Q: What is the target, and where does the binder sit?

A: It is a bacterial ABM domain-containing protein. A 64-residue minibinder lies against its helices, on a largely nonpolar patch bordered by charged residues. All structures and changes in binding here are computed, not measured.

Q: The target sequence is: MVLEVGLIDVTAGSEDDFAAAYRTARELLTGTPGCRSVRMTRGVESPSRFVLLVEWDSVEAHEQNFRASERYGAWRGLIGPYFAQPPRVEHFTDLH

The starting binder is: SEEEVLEEFRRRGREALDRDDVDEFWAIMREYAMRYGPENEALGLKIIDIALELYREYKRRLAQ

The two are predicted to dock like this:
């Protein structure tokens, strides 16, 4: 299991529209084989900054089942217009 | 009606893909999903599902 962490900076003033677009788009993630959970969070100190947290079976599941699929096209179509800059995405494993 | 919305989206989406205009296709999908989805979650999901179906068909055509 890995945690995808996506840092998403949203164009100032479009945060509520982004949140609505995400709520429409979230099933594209939750419906993907190998996706275990999805959380979207919004910055308290920086309200235009969002952090997407997705648990995947593996990095391969995220890449092959979501990013390489038509689901990613739909995802980018729905939320991509709100990005102030390209999201930063990395994967992490638990530290014990 | 819901059926009229879905048929209109399918027609416009297919026309964009027939022109190989993938950017326009996703923009049309966003237009419909955002117009109807916030007030009717099930309709929003149906629009997205149709978009995925159309795009899969398009990609298969390109692979031939």
């Amino acid at each position: 299991m890995v945690l995808e962490v996506g840092l998403i900076d949203v164009t100032a003033g479009s945060e509520d529209d982004f949140a609505a677009a995400y709520r429409t788009a979230r099933e594209l993630l939750t419906g993907t084989p190998g996706c275990r959970s999805v959380r979207m969070t919004r910055g308290v100190e920086s309200p235009s900054r969002f952090v997407l947290l997705v648990e995947w079976d593996s990095v391969e599941a995220h890449e092959q089942n979501f990013r390489a699929s038509e689901r990613y096209g739909a995802w980018r179509g729905l939320i991509g217009p709100y990005f102030a800059q390209p999201p930063r995405v990395e994967h992490f494993t638990d530290l014990h | 009606s819901e059926e009229e919305v879905l048929e209109e989206f399918r027609r416009r989406g297919r026309e964009a893909l027939d022109r190989d205009d993938v950017d326009e296709f996703w923009a049309i999908m966003r237009e419909y999903a955002m117009r109807y989805g916030p007030e009717n979650e099930a309709l929003g999901l149906k629009i997205i599902d149709i978009a995925l179906e159309l795009y899969r068909e398009y990609k298969r055509r390109l692979a031939q």

What does M29Q+I48S do?

A: Binder Met29, in helix 2, touches target Ala74, Gly77 and Leu78; binder Ile48, in helix 3, touches target Thr24, Leu28 and Leu78. Predicted affinity falls sharply. No reliable placement emerges, probably because polar side chains cover this patch poorly.

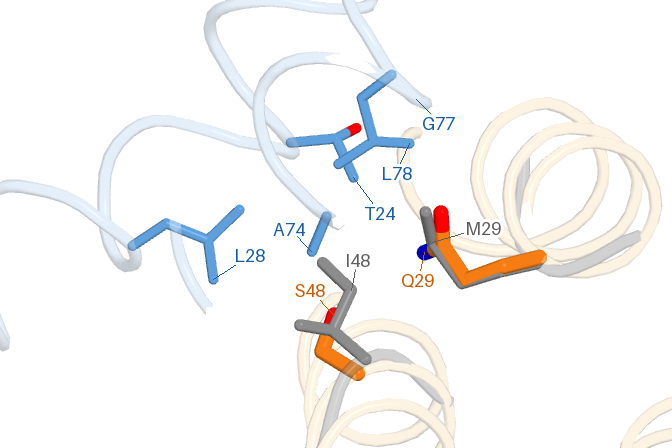
M29Q+I48S overlaid on the earlier pose, with old side chains gray, new ones orange, and target Thr24, Leu28, Ala74 and Leu78 blue. Only one of the repeated predictions is pictured each time, with dashes for its possible hydrogen bonds; the text counts only contacts that most of the models share.

Q: And I48R+L52Y?

A: This changes binder Ile48 along with Leu52, which lies against target Glu70 and Arg71. The variant is far less likely to bind, by the model. Its position is uncertain; buried charge or excess bulk could be responsible.

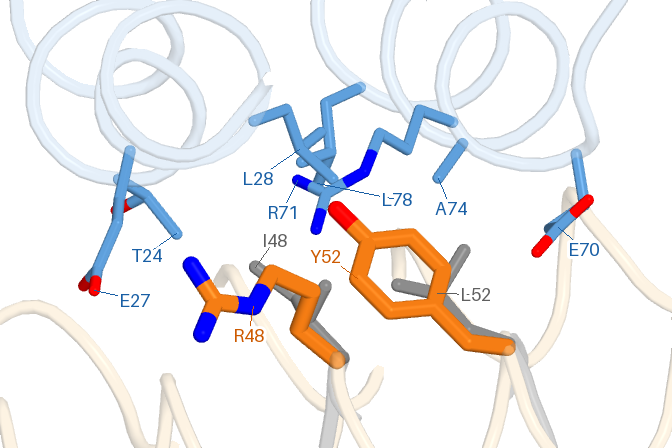
I48R+L52Y overlaid on the earlier pose, near target Leu28, Glu70, Arg71 and Leu78.

Q: What about A33V+Y55F?

A: Binder Ala33 grazes target Thr24 and Leu78, and binder Tyr55 rests on target Glu70. Predicted affinity rises, making this the running best. Valine now packs against both neighbours, plausibly filling a gap, while phenylalanine keeps the tyrosine's contact. Either substitution may contribute.

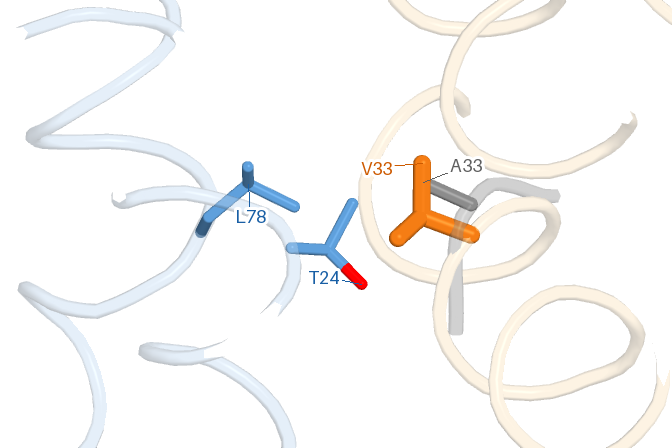
A33V beside target Thr24 and Leu78.

Q: How does R12E+M29L+A51V fare?

A: Of these binder positions, only Met29 steadily touches the target, around Ala74. The variant is predicted to bind more weakly. Leucine keeps target Ala74 and Leu78 but loses Gly77, and binder Arg30 shifts its hydrogen bond from target Tyr82 to the Gly77 backbone. That rearrangement may cost affinity, but no single substitution can be blamed.

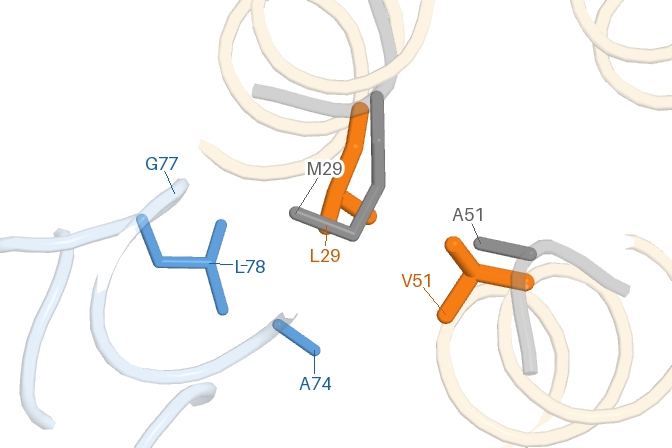
M29L+A51V with target Ala74, Gly77 and Leu78.

Q: And L45Y+F55E+R56Y?

A: Binder Leu45 touches target Glu27. Binder Phe55 and Arg56 meet target Glu70, the arginine through a salt bridge. These substitutions are expected to reduce affinity greatly. Binder Tyr45 adds target Thr24, but the bridge disappears and binder Glu55 sits beside target Glu70, where the like charges probably repel.

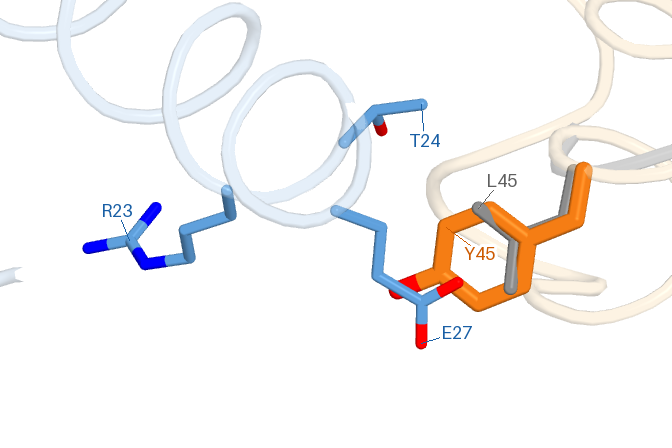
L45Y near target Arg23, Thr24 and Glu27.

Q: What happens with M29F+L45I+R56N?

A: The replaced residues meet the target around Ala74, Glu27 and Glu70, respectively. Predicted affinity falls steeply. Phenylalanine loses target Gly77, isoleucine retains Glu27, and the short, neutral asparagine hardly reaches Glu70. The missing salt bridge is a likely contributor.

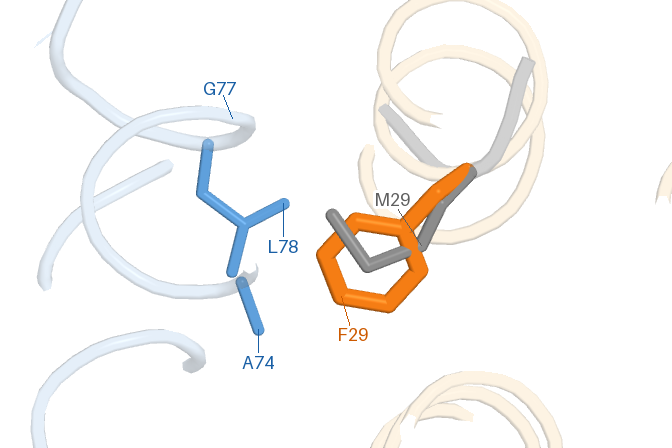
M29F beside target Ala74, Gly77 and Leu78.

Q: What about I48L alone?

A: In the running best, binder Ile48 touches target Leu28 and Leu78. The variant is predicted to bind more tightly and is carried forward. Leucine trades target Leu78 for Thr24, and binder Leu52 now reaches target Leu28. With size unchanged, moving the side chain's branch point apparently improves the fit.

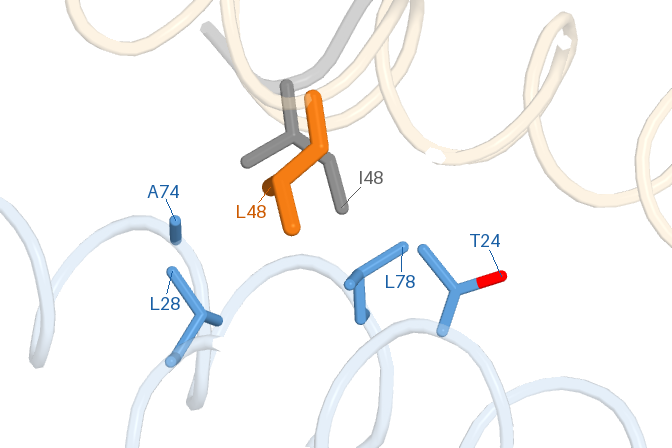
I48L among target Thr24, Leu28, Ala74 and Leu78.

Q: And M29L+Y32F+L54V?

A: Binder Met29 covers target Ala74, Gly77 and Leu78; the other two lack steady target contacts. Predicted affinity rises, and all three join the running best. Binder Leu29 keeps target Ala74 and Leu78, while binder Met34 gains target Ala20. M29L also appeared in a losing variant, so its companions may matter, perhaps through the binder's own packing.

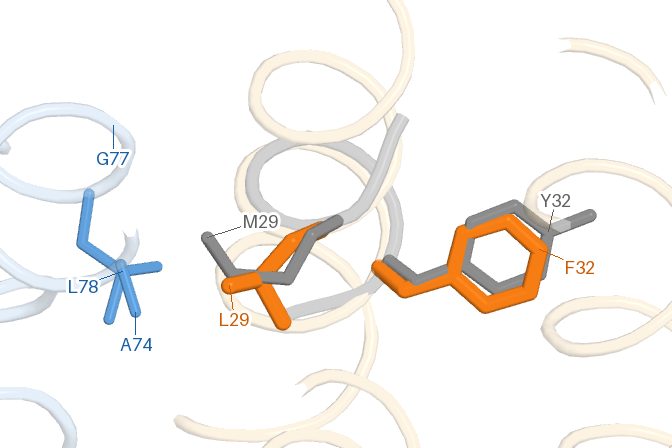
M29L+Y32F with target Ala74, Gly77 and Leu78.

Q: What does E41F+L52F do?

A: Binder Glu41 forms a salt bridge with target Arg26, and binder Leu52 touches target Leu28 and Glu70. The pair is expected to reduce affinity. Binder Phe41 meets target Arg23 and Glu27, and binder Phe52 adds target Arg71 and Ala74. However, the bridge goes, and binder Leu45 and Leu48 leave target Thr24, suggesting that the rings displace more useful contacts.

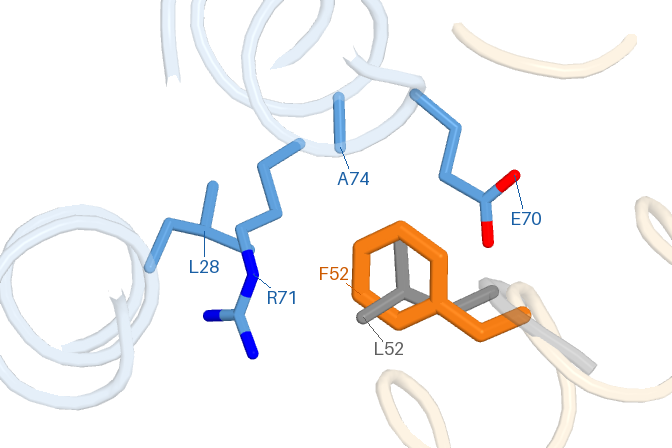
L52F among target Leu28, Glu70, Arg71 and Ala74.

Q: How about V33Y+L52H?

A: Binder Val33 sits against target Thr24 and Leu78, and binder Leu52 against target Leu28 and Glu70. By the model, this variant is much less likely to bind. It has no dependable pose. Tyrosine may overfill the valine's space, and histidine may be too polar to replace leucine.

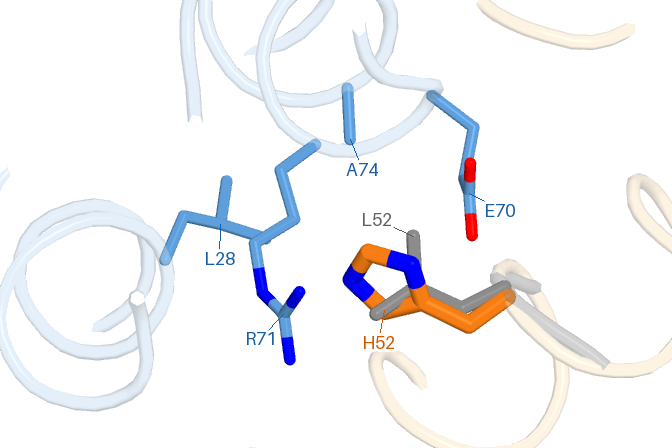
L52H overlaid on the earlier pose, near target Leu28, Glu70, Arg71 and Ala74.

Q: And L48R?

A: Binder Leu48 lies on target Thr24 and Leu28. Predicted affinity falls sharply. Arginine only brushes target Leu78, and the binder shifts, losing contacts including the bridge to target Arg26. This nonpolar spot seems unable to accommodate a long, charged side chain.

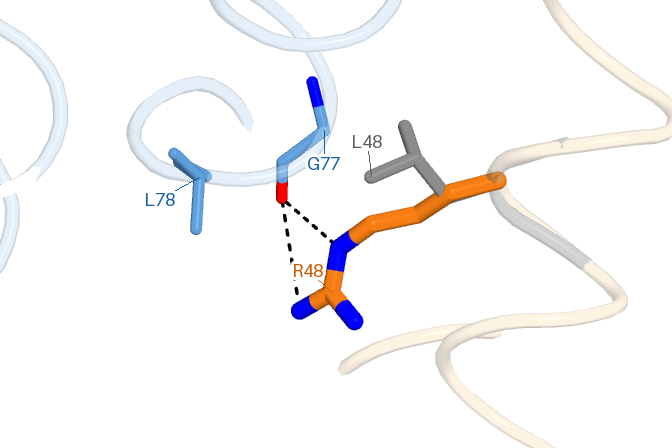
L48R near target Gly77 and Leu78, with the old binder overlaid on the new pose.

Q: What comes of R30K+L52A?

A: Binder Arg30 touches target Leu78, Pro81 and Tyr82, hydrogen bonding to the tyrosine; binder Leu52 spans target Leu28 and Glu70. The variant is predicted to bind far more weakly and cannot be placed reliably. Both shorter side chains may fail to reach their partners.

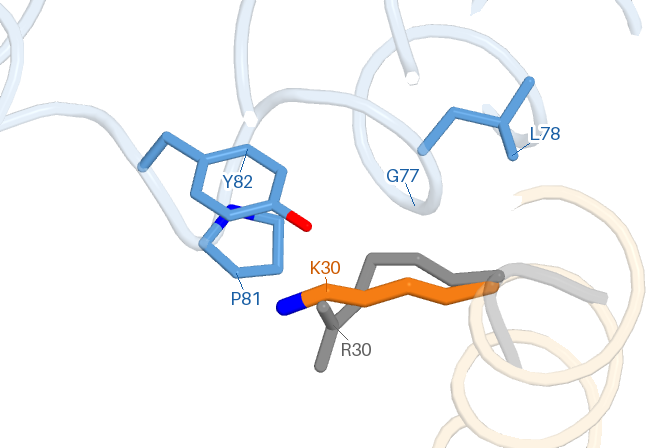
R30K overlaid on the earlier pose, near target Leu78, Pro81 and Tyr82.

Q: And M34E?

A: Binder Met34 covers target Asp17, Ala20 and Ala21. This substitution is expected to reduce affinity greatly. Glutamate instead hydrogen bonds to target Tyr82, and binder Arg30 loses its packing there. A negative charge probably suits neither the alanines nor the aspartate.

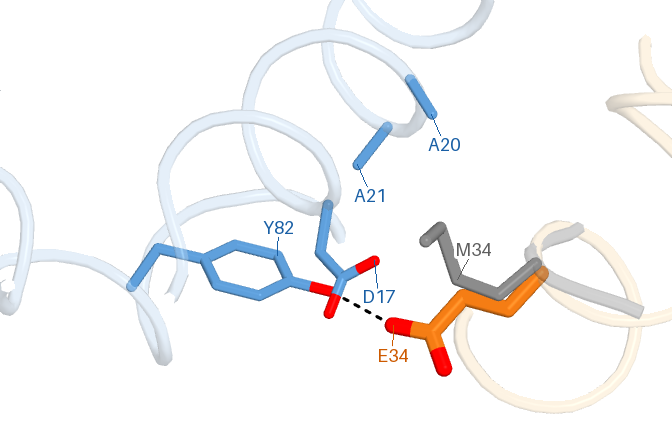
M34E with target Asp17, Ala20, Ala21 and Tyr82.

Q: What about W26F+M34R+L48I?

A: Binder Trp26 lies over target Gly73 and Ala74; the other two meet the target around Ala20 and Leu28. Predicted affinity falls steeply, with no trustworthy pose. L48I undoes an earlier gain, while the smaller ring and new charge may weaken packing further.

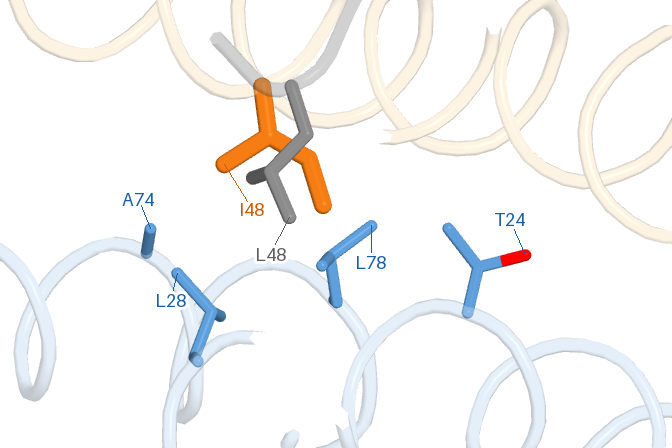
L48I among target Thr24, Leu28, Ala74 and Leu78.

Q: How does W26H+L52V fare?

A: The tryptophan covers target Gly73 and Ala74, and the leucine meets target Leu28 and Glu70. The model finds this variant far less likely to bind. Its contacts are uncertain, but both substitutions remove nonpolar surface, a plausible cause.

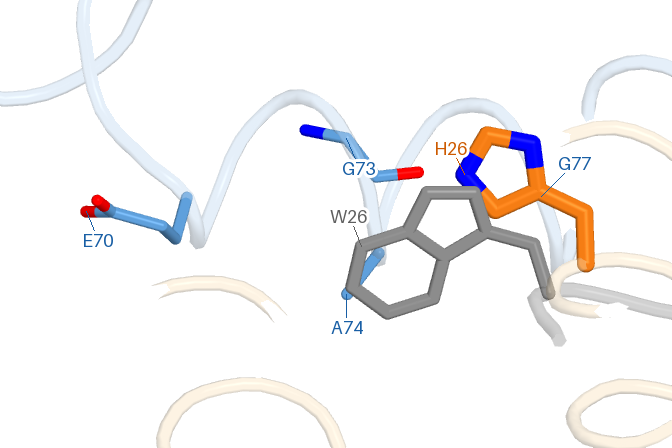
W26H near target Glu70, Gly73, Ala74 and Gly77.

Q: And V33I+E41K+R56K?

A: Binder Val33 touches target Thr24 and Leu78, while binder Glu41 and Arg56 pair with target Arg26 and Glu70. Predicted affinity falls. Binder Ile33 and Lys56 keep those partners, binder Lys41 pairs with target Glu27 instead, and binder Leu45 loses target Thr24. These contacts do not clearly explain the drop.

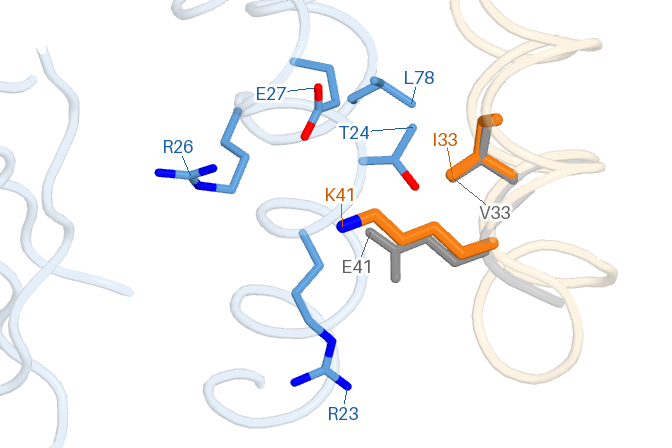
V33I+E41K with target Thr24, Arg26, Glu27 and Leu78.

Q: Which design is best overall?

A: The one carrying M29L+Y32F+A33V+I48L+L54V+Y55F. It is predicted to bind far more tightly than the start, with a confidently modelled interface.

Its sequence is: SEEEVLEEFRRRGREALDRDDVDEFWAILREFVMRYGPENEALGLKILDIALEVFREYKRRLAQ

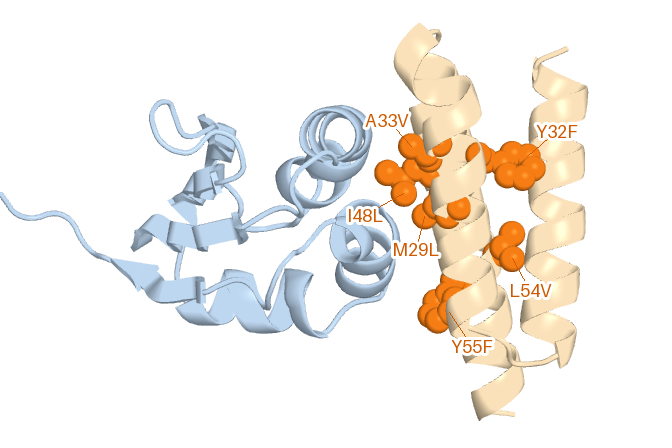
The final complex, with the target pale blue, the binder pale orange and substituted side chains as orange spheres.

Q: So what does this target want from a binder?

A: The predictions favor a closely fitted nonpolar core: binder Leu29, Val33, Leu48 and Leu52 over target Thr24, Leu28, Ala74 and Leu78. Beside it, they favor binder Trp26's broad ring over target Gly73, and uncharged binder Met34 over target Ala20 and Ala21. At the rim, they favor binder Arg30, Glu41 and Arg56 paired with target Tyr82, Arg26 and Glu70, respectively.

The clearest things to avoid are arginine at binder position 48 and glutamate at 34. Combined substitutions also argue, less directly, against polar or oversized core residues, negative charge beside target Glu70, and giving up either salt bridge.